Side-chain replacements in a nanobody against the putative protease YdeA

Target, Clostridium YdeA (possibly a single domain): MKKEILVFIFDGYADWESAYICSELNGAETDYIVKTISIDKEPKVSMGGFRIIPDYSVIDHPKNFEMLLLIGGYAWSEQKNNAIKPVVEHAVQNHIHSSSNL

Starting nanobody: DVQLVESGGGLVQAGGSLRLSCAASGFTFSFAAMYWGRQAPGKGREWVSGIVEGFGITAYASSVKGRFTISRDNAKNTLYLQMNNLKPEDTALYYCVKGESLPGGPGVVVIGPLYWGQGTQVTVSS

Backbone model:
Amino acid sequence: MKKEILVFIFDGYADWESAYICSELNGAETDYIVKTISIDKEPKVSMGGFRIIPDYSVIDHPKNFEMLLLIGGYAWSEQKNNAIKPVVEHAVQNHIHSSSNL
Amino acid sequence: DVQLVESGGGLVQAGGSLRLSCAASGFTFSFAAMYWGRQAPGKGREWVSGIVEGFGITAYASSVKGRFTISRDNAKNTLYLQMNNLKPEDTALYYCVKGESLPGGPGVVVIGPLYWGQGTQVTVSS
Repeated sequence: MKKEILVFIFDGYADWESAYICSELNGAETDYIVKTISIDKEPKVSMGGFRIIPDYSVIDHPKNFEMLLLIGGYAWSEQKNNAIKPVVEHAVQNHIHSSSNL
Repeated sequence: DVQLVESGGGLVQAGGSLRLSCAASGFTFSFAAMYWGRQAPGKGREWVSGIVEGFGITAYASSVKGRFTISRDNAKNTLYLQMNNLKPEDTALYYCVKGESLPGGPGVVVIGPLYWGQGTQVTVSS
């Protein structure tokens, strides 16, 4: 199975900052699949005007994912985006736990 | 090659303070999320603190919140951990940890695979 990479999207995210890396990771020749995560499941509108329905919310994300990508944008500093912090902590803790089994 | 060299460990009495440093090289320091981890004798590795510059994220394990402060100096490629009010349970080998870096410039931060330094020993006597 392909390893999931979660990209945090929010209203006003800068689609160009992640464009090349998401395309490279989500290729047929990779071990990865790109999924989107946001504070809820409501559509988000990028700076470029693309309307994206998140695959996950911060509440229903999978326990096992390979990476979380944080992308800049106009609204990054908004207080509601602080809801991603537990997902960041989860990702770090999972990788620290896996590293201890080296 | 990525190199992370920790320093500043030592023996200190309970209630004391230490400041750990991590000299980083072999990557663009300002683009990486950076962390401190630790491993007490006979136990698994534990996350201590993390800093994601540019996104306003600093985070701490509950056991160290209010006592430890993470910071970074991008001009010196150096990560710091100020440890105050140390307790015997803080005794551990402390590691500088680098998050994965991917192409995409400074606007993309990866939270994922980790690269660990060799560690610096902190021993807190009661």

At the starting site, the binder's CDR3 paired backbone to backbone with a target strand at Leu68 and Leu70. CDR2 lay against the target's Ile71 to Trp76 loop, while CDR1 and the framework met the target helix carrying Val92 and Ile96. Numbering is sequential along each chain and follows no antibody scheme. All structures and outcomes here are computed predictions, unverified by measurement. Each variant was made from the incumbent, the best design up to that point.

L114F changed a CDR3 leucine that rested against target His95 and Ile96. When it was applied, predicted binding weakened. The model found no reliable pose, so the cause was uncertain, but a rigid ring may have fitted the helix less well than leucine.

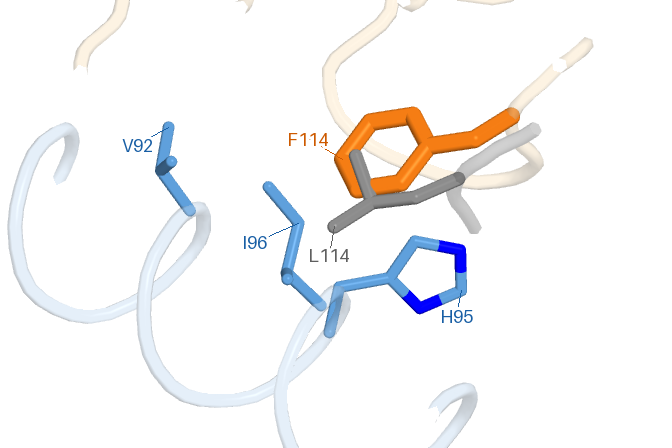
L114F beside target Val92, His95 and Ile96, with the old side chain gray, the new one orange and target residues blue. Throughout, dashed lines are the polar contacts of just the one model drawn; some don't hold up in repeat predictions, and the text doesn't count them.

G112D put an acid in place of a CDR3 glycine that grazed target Glu66, Met67 and His95. Under this variant, the modelled interaction was disfavoured. No convincing complex emerged, perhaps because aspartate crowded the paired strands or was repelled by target Glu66.

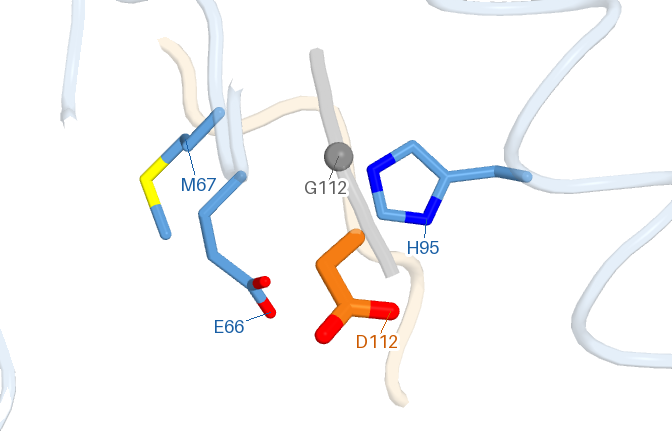
G112D with target Glu66, Met67 and His95.

P103S replaced a CDR3 proline in light contact with target Ile21. The model suggested that affinity stayed about where it was, and the incumbent was kept. Serine brushed the same residue, so that contact apparently did not need the proline ring.

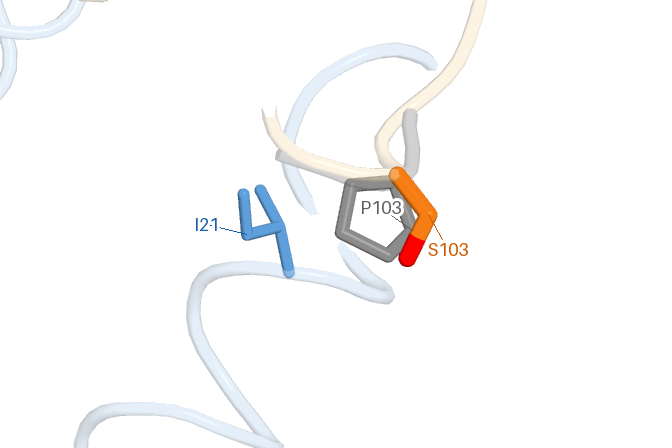
P103S next to target Ile21.

V108I enlarged a CDR3 valine lying against target Glu17. Once introduced, it had little effect on predicted binding and was not adopted. Isoleucine met the same glutamate, and its extra carbon presumably gained little from a charged partner.

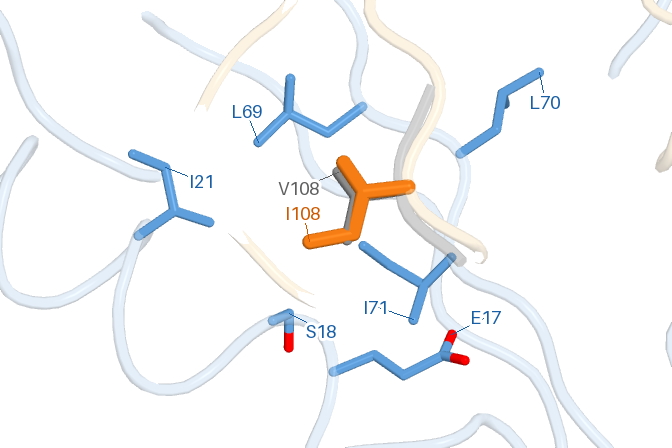
V108I among target Glu17, Ser18, Ile21, Leu69, Leu70 and Ile71.

G104L added a bulky side chain at a CDR3 glycine with no lasting target contact. In the prediction, it appeared to compromise binding. The binder could not be placed with confidence. Contacts did not explain this, though the loop may have needed glycine's backbone freedom.

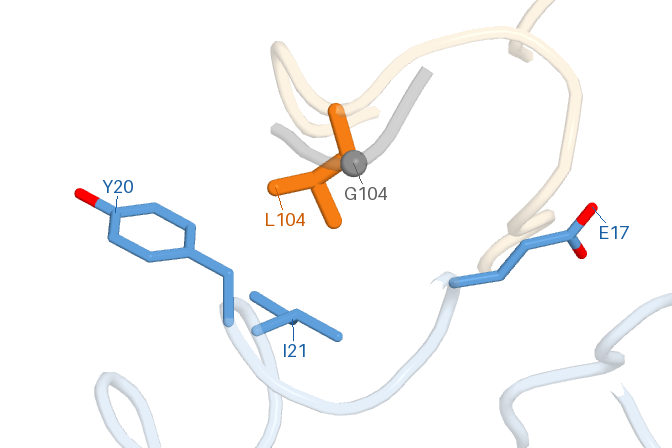
G104L near target Glu17, Tyr20 and Ile21.

G56S altered a CDR2 glycine that just reached target Lys85. With it applied, computed binding persisted essentially unchanged, and glycine stayed. Serine skimmed target Trp76 instead, seemingly trading one marginal contact for another.

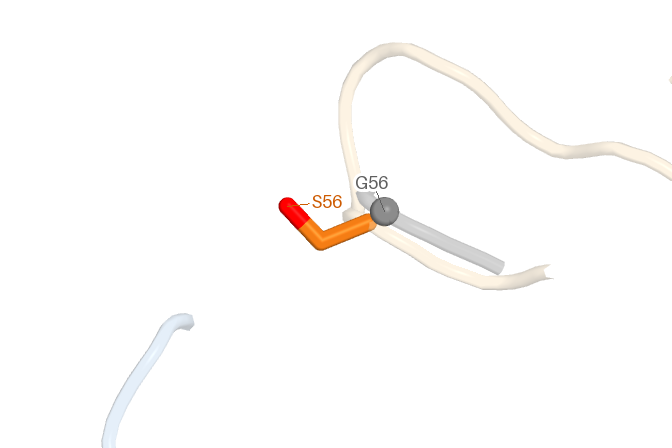
G56S, with no target residue near enough to draw.

F55Q replaced a CDR2 phenylalanine that nestled against target Leu70, Ile71, Gly72 and Trp76, with a backbone hydrogen bond to that tryptophan. Interaction was predicted to be disfavoured under this variant. No dependable pose remained, and a flexible, polar amide was probably a poor substitute for a ring on this largely nonpolar patch.

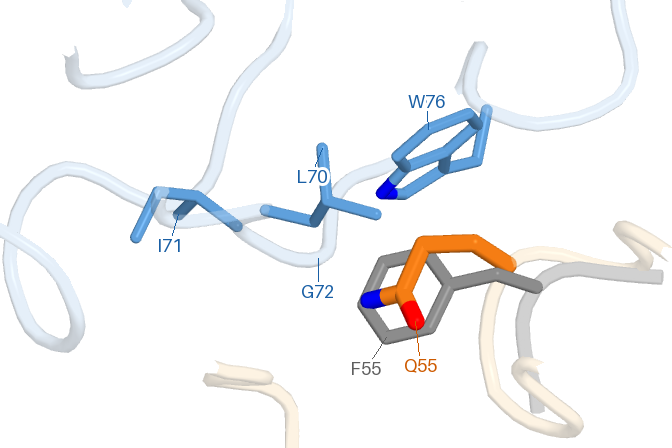
F55Q with target Leu70, Ile71, Gly72 and Trp76.

V52T swapped a methyl for a hydroxyl on a CDR2 valine touching target Leu70. The model put affinity lower than before. It gave no trustworthy pose, but since the two residues are nearly the same shape, the cost of burying a polar group was a plausible cause.

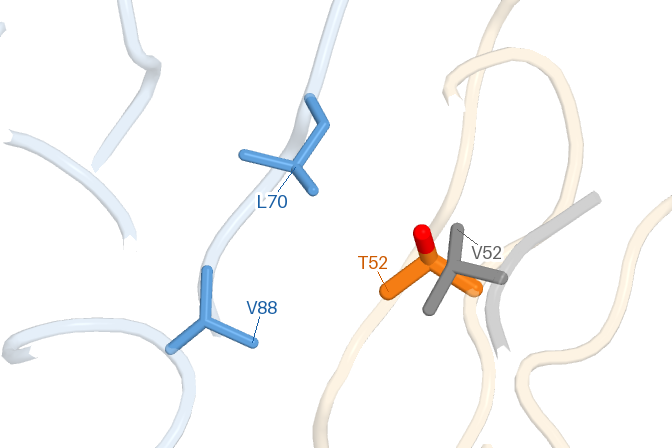
V52T beside target Leu70 and Val88.

F55S put a small polar residue where the binder's ring covered target Leu70, Ile71, Gly72 and Trp76. In this binder, it impaired predicted binding. The pose was again uncertain. Polar residues of different lengths had now both fared worse, suggesting that the patch needed hydrophobic bulk.

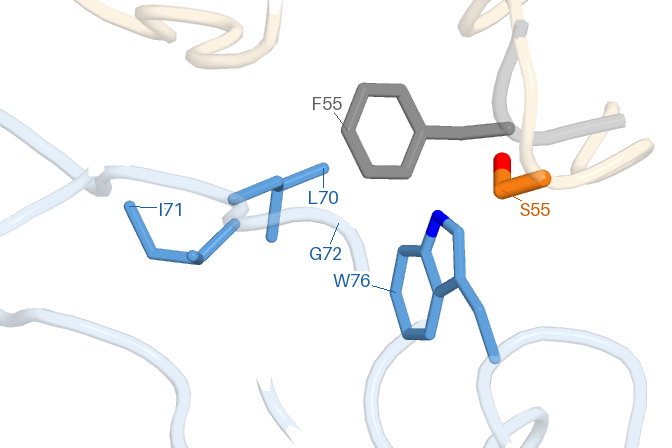
F55S against target Leu70, Ile71, Gly72 and Trp76.

Y35F removed the hydroxyl from a CDR1 tyrosine resting on target Val92. By the calculation, it appeared to boost binding, and this variant became the incumbent. Phe35 kept the same partner, so no new contact explained the gain. A purely nonpolar ring may have been easier to bury beside valine, which offers a hydroxyl no side-chain hydrogen bond.

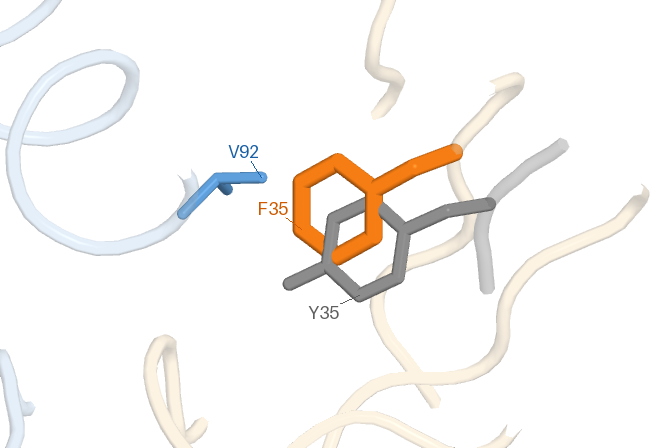
Y35F next to target Val92.

P103G, made on the Y35F incumbent, removed the CDR3 proline ring that brushed target Ile21. When it was applied, modelled binding weakened. Glycine held no consistent target contact. Because serine had been tolerated here, the likelier problem was excess flexibility or having no side chain at all.

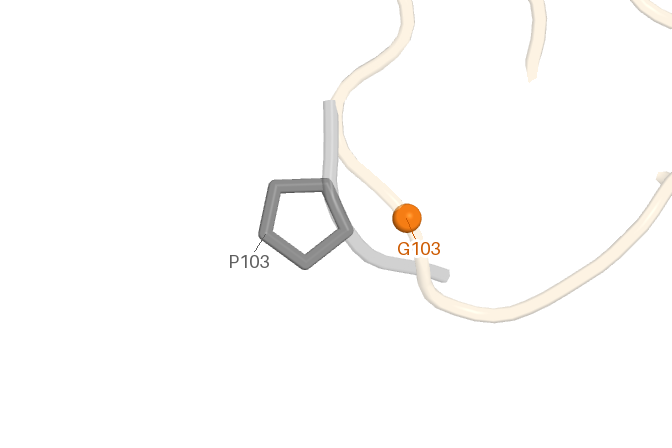
P103G, with no target residue within drawing range.

V97M lengthened a valine at the base of CDR3 that had no stable contact with the target. Under this variant, the predicted interaction was favoured, making Y35F/V97M the incumbent. Met97 reached target Ile96, as did binder Arg45. Binder Phe55 also gained a backbone hydrogen bond to target Asn81, and binder Ile57 settled against that asparagine. The longer, flexible side chain probably bridged a hydrophobic gap, and the CDR2 contacts may have helped too.

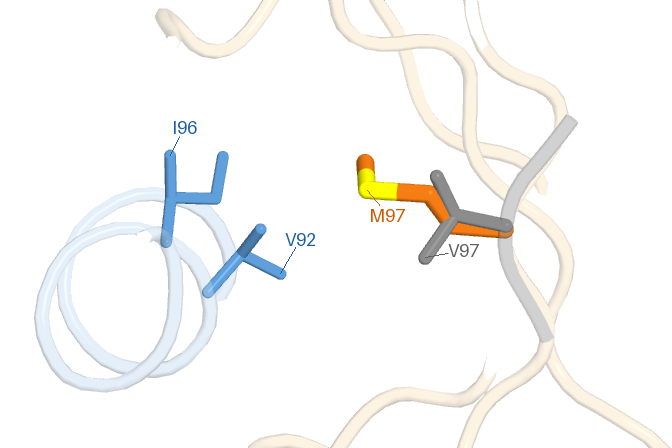
V97M with target Val92 and Ile96.

P113M replaced a CDR3 proline seated against target Met67 and His95. The model suggested that this left affinity far lower than before. Methionine kept only the Met67 contact, the pose shifted, and CDR2 lost its hold on target Asn81 and its packing against Gly72. Proline's compact ring may have fixed the loop in a shape that positioned the rest of the binder.

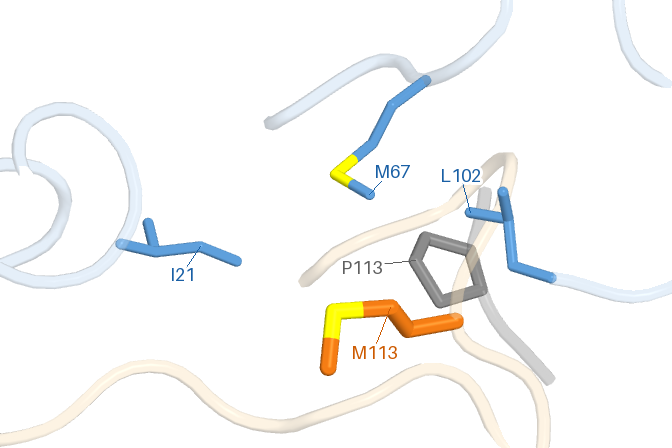
P113M near target Ile21, Met67 and Leu102, with the old binder laid onto the new pose.

G112H placed a ring at the CDR3 glycine, which now lightly touched target Glu66, Ala91, Val92 and His95. Once introduced, it severely impaired predicted binding. No credible pose was found. With aspartate also unfavourable, lack of room or a need for glycine's backbone angles seemed a better explanation than charge alone.

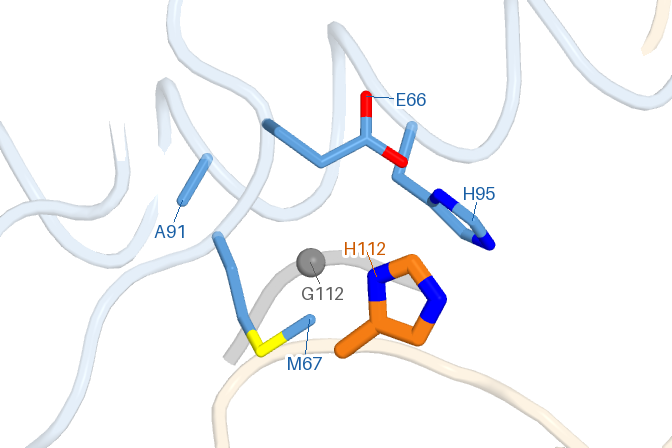
G112H among target Glu66, Met67, Ala91 and His95.

P113L put a branched side chain in place of the binder proline contacting target Met67 and His95. In the model, it appeared to compromise binding badly. Leucine, like methionine, kept Met67 but lost His95, and CDR2 let go of target Asn81. New contacts elsewhere, including binder Trp47 on target Ile96, did not compensate. Hydrophobicity apparently could not stand in for proline's shape.

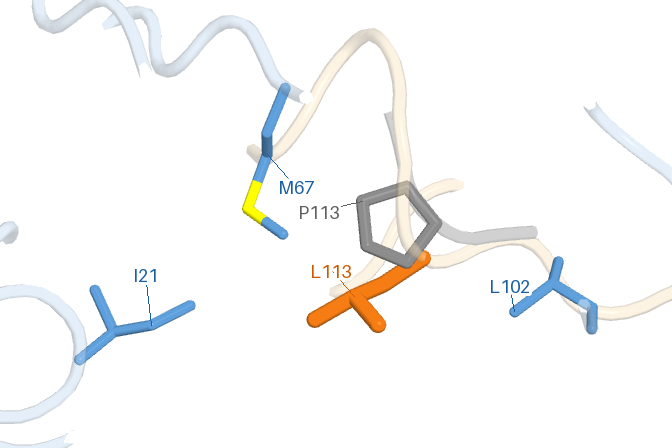
P113L near target Ile21, Met67 and Leu102, with the old binder superimposed on the new pose.

G54K added a positive charge at a CDR2 glycine with no regular target contact. When it was applied, predicted binding strengthened, and Y35F/G54K/V97M became the incumbent. Lys54 just reached target Glu17, while the backbone hydrogen bond between binder Gly107 and target Gly72 disappeared. Charge attraction was a reasonable explanation, although the contact was too slight to establish a salt bridge.

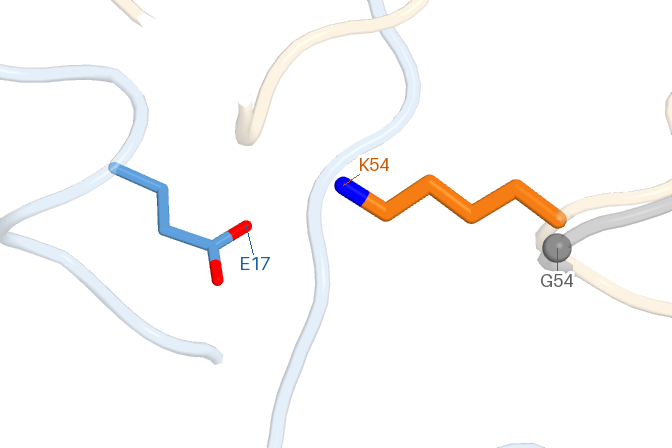
G54K beside target Glu17.

I57V trimmed a carbon from a CDR2 isoleucine lying against target Asn81. Under this variant, the computed interaction was strongly disfavoured. Valine sat against target Lys85, Val88 and Glu89 in a shifted pose. Some contacts formed elsewhere, but binder Arg45, Trp47 and Phe55 lost target Ile96, Glu89 and Ile71, respectively. Isoleucine's extra reach may have kept the whole binding face aligned.

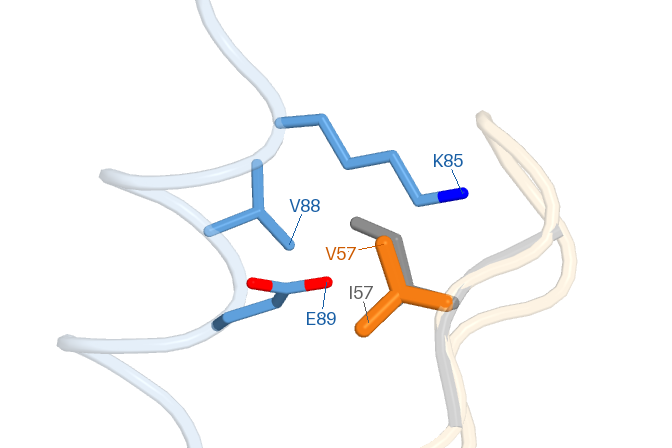
I57V with target Lys85, Val88 and Glu89, the old binder overlaid on the new pose.

The best design overall was Y35F/G54K/V97M, which had a confidently modelled interface and was predicted to bind far better than the start: DVQLVESGGGLVQAGGSLRLSCAASGFTFSFAAMFWGRQAPGKGREWVSGIVEKFGITAYASSVKGRFTISRDNAKNTLYLQMNNLKPEDTALYYCMKGESLPGGPGVVVIGPLYWGQGTQVTVSS

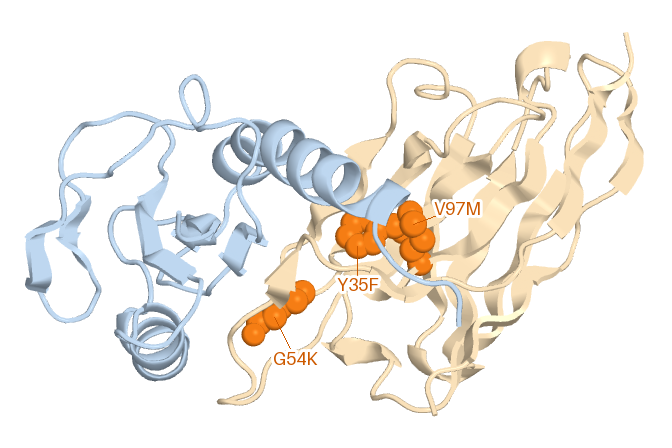
The final complex, with the target pale blue, the binder pale orange and the Y35F/G54K/V97M side chains as orange spheres.

For this target, the predictions favoured a paired strand flanked by hydrophobic packing. Binder Val109 and Ile111 supplied backbone hydrogen bonds to target Leu70 and Leu68, with binder Val110 and Ile111 adding nonpolar contacts, though none of these was varied. Just beyond them, the binder did best with tiny Gly112, rigid Pro113 and aliphatic Leu114. The target helix at Val92 and Ile96 preferred a hydroxyl-free ring at binder position 35 and a long nonpolar side chain at 97. In CDR2, the model favoured hydrophobic Val52, aromatic Phe55, the full length of Ile57, and lysine at 54 near target Glu17.

Serine at binder positions 56 and 103 and isoleucine at 108 were tolerated without clear benefit. On these predictions, the things to avoid in the binder were polar residues at 52 or 55, a shorter side chain at 57, glycine at 103, added bulk at 104 or 112, loss of the proline at 113, and an aromatic ring at 114.